User: The target is a GreA/GreB family transcription elongation factor from Propionibacteriales.

Target sequence: MSLLDHQIHQLSESARKRLQNEAAELTRRRAELLAEQGSEKGGDLVDQAWFATQQMEIENIDRRLARIEELLSATTVVSDAPEDTVAVGSVVTLRFNDGSTETYQVGLIEEQDGDVVALTPTSPLGRTLLGHQVGDKVTYDAPAGKMTVEIVEVRAA

Starting minibinder: SGPQRDADIARYDAVLPQALALIAYMLRTYVNPEEEPPDSDFQRDLAELAGLLRELMALRARIRAQ

Modelled complex:
């Protein structure tokens, strides 16, 4: 994530805890892999392949740990909002003018807990939704013009 | 020895190409990718490769002991 993309970078307390737990698990797994490493020198092709497999996993772990550290250092923690109020981490269901509904999780992709589409809190829709409650109708600037949606459900992170 | 050792060698020879093919695929896919692949794909493929290699190492140990 680039700091140039946003004015405010926030994660819910739940999402930060999940990232911290993931980092702890990855650190433990990394130590296990290092403890399992034997010398690859003198081994046959299977031993060399095993060593390479472990190195691929360690490299993958290190990339993920670096990303987690970046997120934790670049974001601030926000408290969960009252029930029924849209906050960072909230899962919201919106009703559009045609009666169709869409469900989003408000926040960075790291707030996503499952397959729910992320809705950035700095987007026109995201900014407008923050702080509103179930039953509110909100208007935001979409590319085709102003749009109005109704908040029909809000679920905490 | 004899028939069991021959069966172990045959199994080893069947599994080894599968492991090598998966390694080649993983090197093309996950080392220097143009676009970052999903982590779940990497974890799935890595688990499969580790399983194949563990089987090969177990077979190798049995063959050496026979």
């Amino acid at each position: 994530m680039s700091l140039l993309d946003h004015q405010i970078h926030q994660l819910s307390e739940s999402a930060r805890k999940r990232l911290q737990n993931e980092a702890a698990e990855l650190t433990r797994r990394r130590a296990e892999l290092l403890a399992e490493q034997g010398s690859e020198k003198g081994g046959d092709l299977v031993d060399q392949a095993w060593f390479a497999t472990q190195q691929m996993e360690i490299e993958n772990i290190d990339r993920r740990l670096a990303r987690i550290e970046e997120l934790l250092s670049a974001t601030t923690v926000v408290s969960d909002a009252p029930e029924d109020t849209v906050a960072v981490g909230s899962v919201v269901t919106l009703r559009f003018n045609d009666g169709s509904t869409e469900t989003y999780q408000v926040g960075l992709i790291e707030e996503q807990d499952g397959d729910v589409v992320a809705l950035t809190p700095t987007s026109p829709l995201g900014r407008t939704l923050l702080g509103h409650q179930v039953g509110d109708k909100v208007t935001y600037d979409a590319p085709a013009g102003k749009m109005t949606v109704e908040i029909v459900e809000v679920r905490a992170a | 020895s004899g028939p069991q050792r021959d069966a172990d060698i045959a199994r080893y020879d069947a599994v080894l190409p599968q492991a090598l093919a998966l390694i080649a695929y993983m090197l093309r896919t996950y080392v220097n990718p143009e676009e970052e692949p999903p982590d779940s794909d990497f974890q799935r493929d890595l688990a499969e490769l580790a399983g194949l290699l563990r089987e090969l190492m177990a077979l190798r140990a049995r063959i050496r002991a026979q």

All structures and effects on binding here come from computation, not experiment. What does p.Leu20Ser do to the binder?

Advisor: It is predicted to be damaging. Leu20, in the binder's first helix, rests against target Leu45, while the mutant has no reliable binding pose. A small, polar serine probably cannot replace that hydrophobic contact.

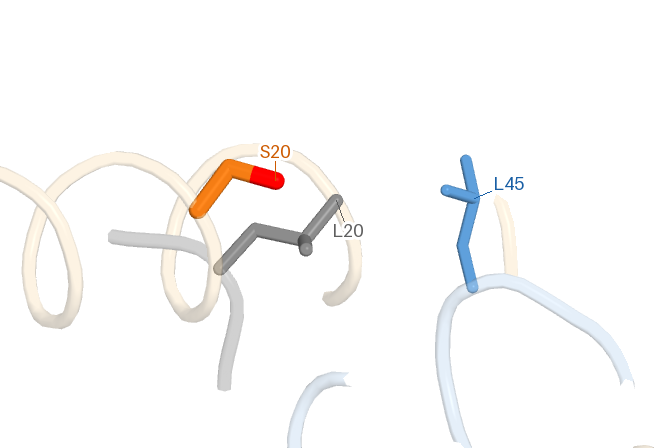
The p.Leu20Ser change beside target Leu45, with the old side chain gray, the new one orange and the target blue. Dashes in these pictures mark polar contacts in a single prediction; only those that persist from model to model count as bonds in the text.

User: And p.Leu46Lys, in the second helix?

Advisor: This too is predicted to be damaging. Binder Leu46 lies against target Thr53 and Glu57, and with lysine the placement becomes uncertain. Despite the nearby glutamate, the site seems to prefer nonpolar packing.

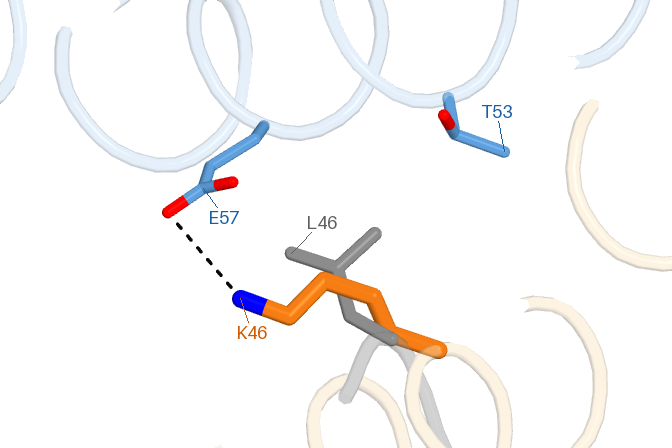
The p.Leu46Lys change with target Thr53 and Glu57.

User: What about p.Leu16Met?

Advisor: It is predicted to be tolerated, leaving the baseline unchanged. Binder Leu16 grazes target Val46, whereas methionine reaches target Leu45. Binder Tyr30 also gains a backbone hydrogen bond to target Arg63, and binder Met57 meets target Val46, without evident benefit.

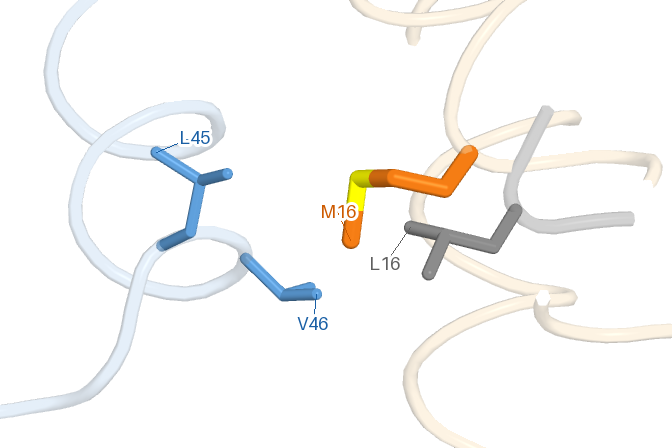
The p.Leu16Met change near target Leu45 and Val46.

User: How do p.Tyr12Ala and p.Phe42Met fare together?

Advisor: The pair is predicted to be damaging. In the baseline, binder Tyr12 covers target Val46, and binder Phe42 spans target Met56, Glu57 and Asn60. The mutant cannot be placed confidently. Losing either ring could be responsible.

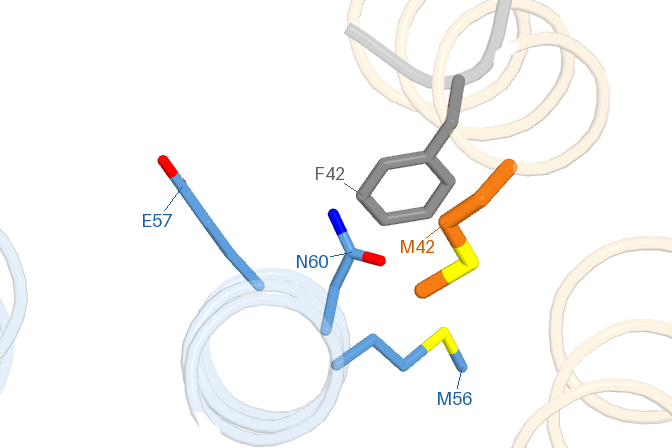
The p.Phe42Met change with target Met56, Glu57 and Asn60.

User: What happens with p.Tyr12Phe?

Advisor: This change is predicted to be advantageous and enters the baseline. The ring still covers target Val46, and binder Leu16 now meets target Leu45. Dropping the hydroxyl may suit this hydrophobic patch.

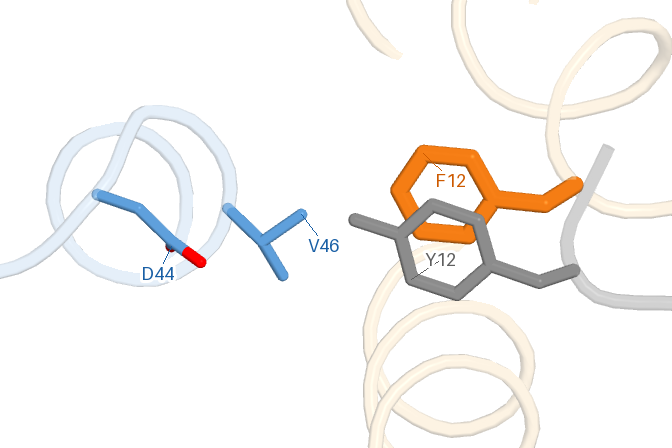
The p.Tyr12Phe change near target Asp44 and Val46.

User: And p.Leu27Ile with p.Leu53Tyr?

Advisor: Together they are predicted to be severely damaging. Binder Leu27 contacts target Met56, and binder Leu53 nestles against target Ala49 and Trp50; the mutant's pose is uncertain. Tyrosine may be too bulky there, though its effect cannot be separated from the isoleucine's.

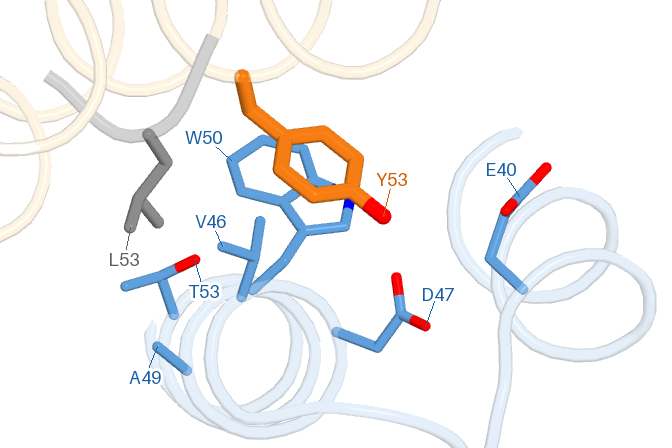
The p.Leu53Tyr change amid target residues including Ala49, Trp50 and Thr53.

User: What about p.Leu16Ile plus p.Val31Gly?

Advisor: This mutant is predicted to be highly damaging. Binder Leu16 leans on target Leu45, while Val31, in the binder's loop, only brushes target Glu59. No dependable pose emerges afterward. Isoleucine's branching near the backbone or glycine's flexibility could each contribute.

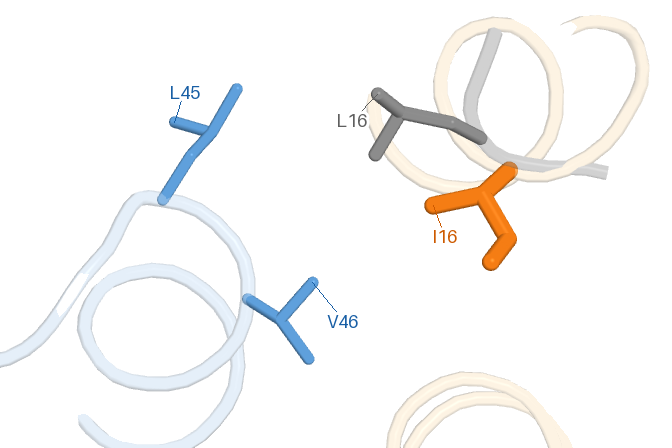
The p.Leu16Ile change overlaid on the baseline pose, with target Leu45 and Val46.

User: How about p.Leu49Asn with p.Arg54Met?

Advisor: They are predicted to be strongly damaging. Binder Leu49 sits against target Thr53 and binder Arg54 against target Trp50, but the mutant's contacts are unresolved. Burying a polar asparagine is a plausible cost, although neither change is isolated.

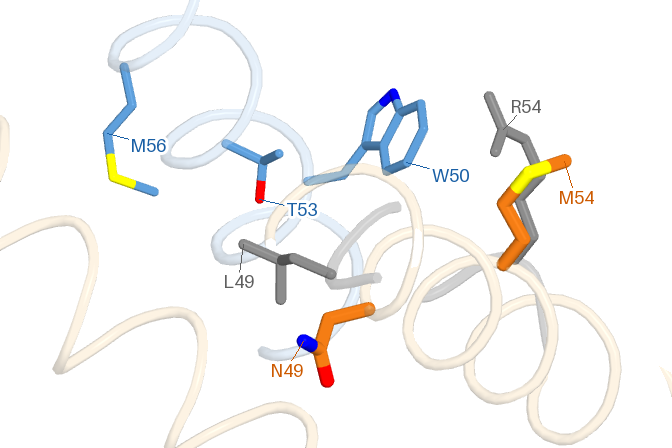
The p.Leu49Asn and p.Arg54Met changes overlaid on the baseline pose, with target Trp50, Thr53 and Met56.

User: What does p.Arg60Lys do?

Advisor: Although it keeps the charge, it is predicted to be severely damaging. Binder Arg60 forms salt bridges with target Asp44 and Asp47 and touches target Val46. Lysine yields no trustworthy pose, suggesting that arginine's reach and broad guanidinium group are needed to bridge the aspartates.

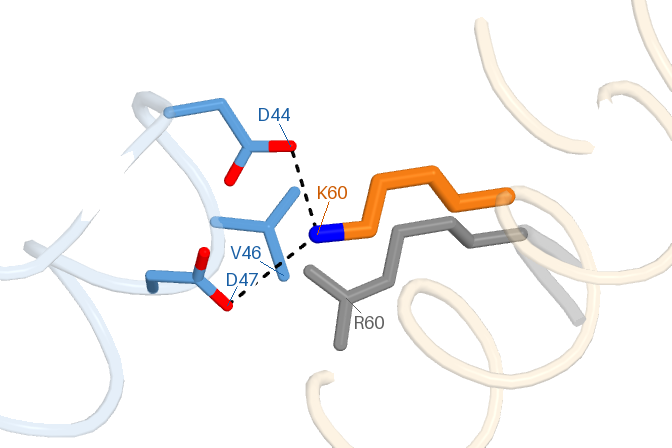
The p.Arg60Lys change with target Asp44, Val46 and Asp47.

User: And p.Phe42Gln?

Advisor: Glutamine here is predicted to be very damaging. The binder's phenylalanine lies across target Met56, Glu57 and Asn60, and without it the binding arrangement is unclear. A flexible, polar side chain probably cannot replace that flat hydrophobic surface.

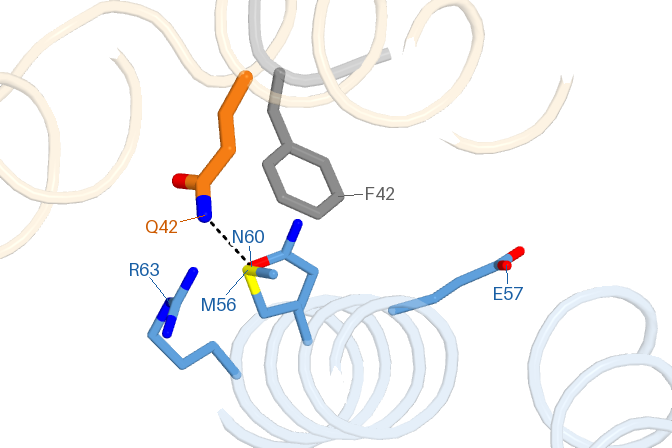
The p.Phe42Gln change with target Met56, Glu57, Asn60 and Arg63.

User: What about p.Arg54Ile?

Advisor: It is predicted to be tolerated, and the baseline keeps arginine. Both side chains rest on target Trp50, so nonpolar contact may matter more here than charge.

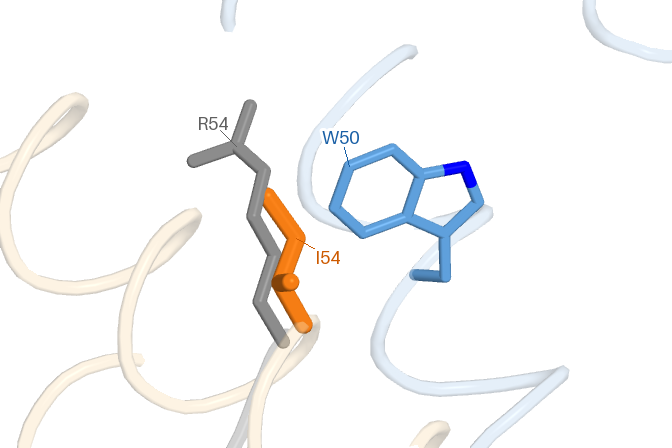
The p.Arg54Ile change beside target Trp50.

User: How do p.Leu16Val and p.Tyr30Thr fare?

Advisor: The combination is predicted to be highly damaging. Beforehand, binder Leu16 meets target Leu45, and binder Tyr30 has a backbone hydrogen bond to target Arg63. Afterward, the binder cannot be positioned reliably. Both replacements are beta-branched and might destabilize the first helix, but their shares are unknown.

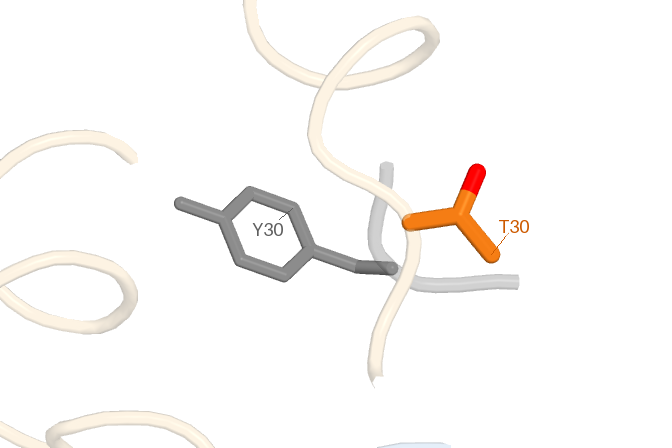
A close-up of p.Tyr30Thr, with no target residue near enough to draw.

User: What happens with p.Ile23Leu?

Advisor: It is predicted to be strongly advantageous, and this mutant becomes the baseline. Isoleucine contacts target Ala49, while leucine reaches both Ala49 and Ala52, although binder Leu16 loses its contact with target Leu45. Leucine probably fits better over these small alanines, and generally favors helices more.

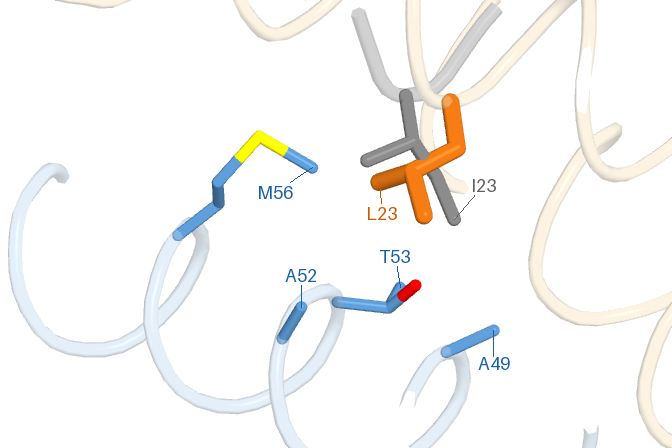
The p.Ile23Leu change with target Ala49, Ala52, Thr53 and Met56.

User: And p.Leu23Phe?

Advisor: That is predicted to be damaging, so leucine stays. Phenylalanine keeps contact with target Ala52 but trades target Ala49 for Met56. Since isoleucine also trails leucine, shape appears to count for more than hydrophobicity alone.

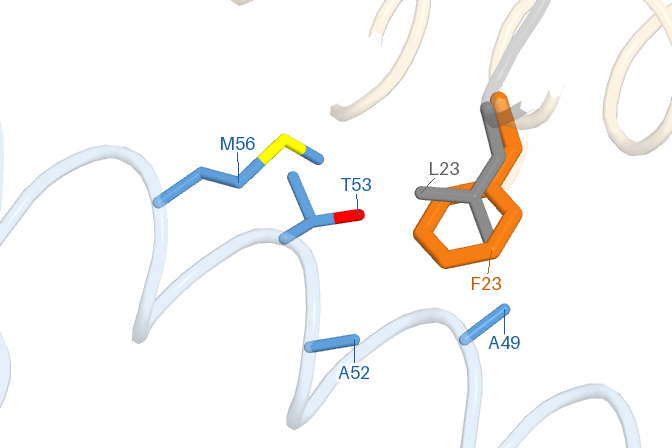
The p.Leu23Phe change with target Ala49, Ala52, Thr53 and Met56.

User: What does p.Gly51Ala do?

Advisor: The change is predicted to be tolerated and is not carried forward. Neither glycine nor alanine makes lasting contact with the target.

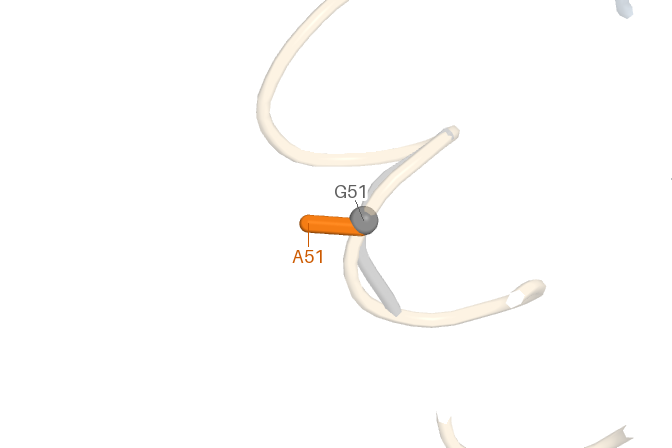
A close-up of p.Gly51Ala, with no target residue near enough to draw.

User: How about p.Asp39Phe with p.Ala50Lys?

Advisor: The pair is predicted to be advantageous, and both join the baseline. Binder Asp39 hydrogen-bonds to target Asn60, whereas phenylalanine packs against target Leu26, Asn60 and Arg64. Binder Ala50 only skims target Trp50. Lysine lies along target Trp50 and Thr53 and forms a salt bridge with Glu57, though it nears the target's similarly charged Arg29.

Elsewhere, binder Tyr30 gains a backbone hydrogen bond to target Asn60, binder Glu36 meets target Arg63, and binder Leu27 leaves target Met56. Broader packing and the salt bridge may explain the gain, but neither change can be credited alone.

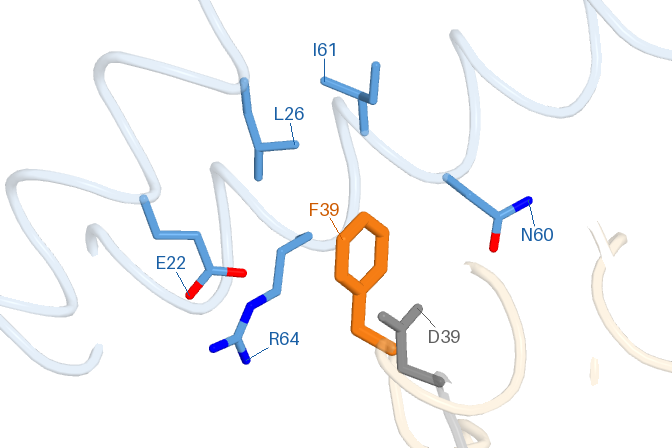
The p.Asp39Phe change amid target residues including Leu26, Asn60 and Arg64.

User: Which design comes out best overall?

Advisor: The one carrying p.Tyr12Phe, p.Ile23Leu, p.Asp39Phe and p.Ala50Lys. Together these are predicted to be strongly advantageous over the start, with a confidently modelled interface.

Its sequence: SGPQRDADIARFDAVLPQALALLAYMLRTYVNPEEEPPFSDFQRDLAELKGLLRELMALRARIRAQ

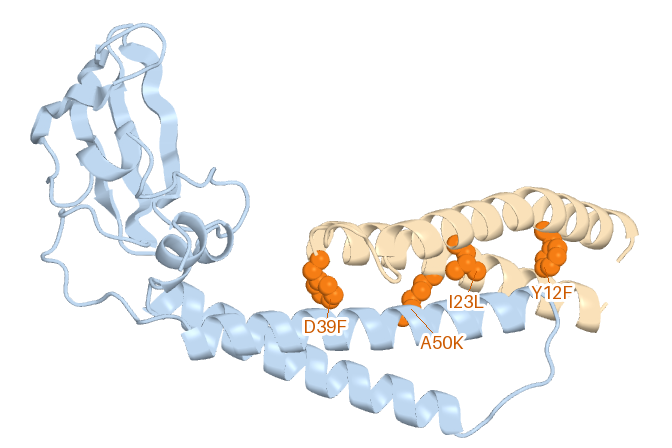
The final complex, with the target pale blue, the binder pale orange and side chains that differ from the start as orange spheres.

User: What does this target want from a binder?

Advisor: The predictions favor a closely fitted hydrophobic face. On the binder's first helix, that means Phe12 against target Val46, Leu20 against target Leu45, and Leu23 against target Ala49. On the second, it means aromatic Phe42 across target Met56, Glu57 and Asn60, and nonpolar Leu46 against target Glu57. Binder Arg60 supplies a charged anchor at target Asp44 and Asp47.

Paired changes also support Leu49, Leu53, aromatic Phe39 and positively charged Lys50 in the binder, with less certainty about each. There is some freedom at binder positions 16, 51 and 54, which accept methionine, alanine and isoleucine, respectively.

The predictions argue against polar replacements at binder positions 20, 42 and 46, lysine at 60, and isoleucine or phenylalanine at 23. Side-chain shape appears to matter even when charge or hydrophobicity is preserved.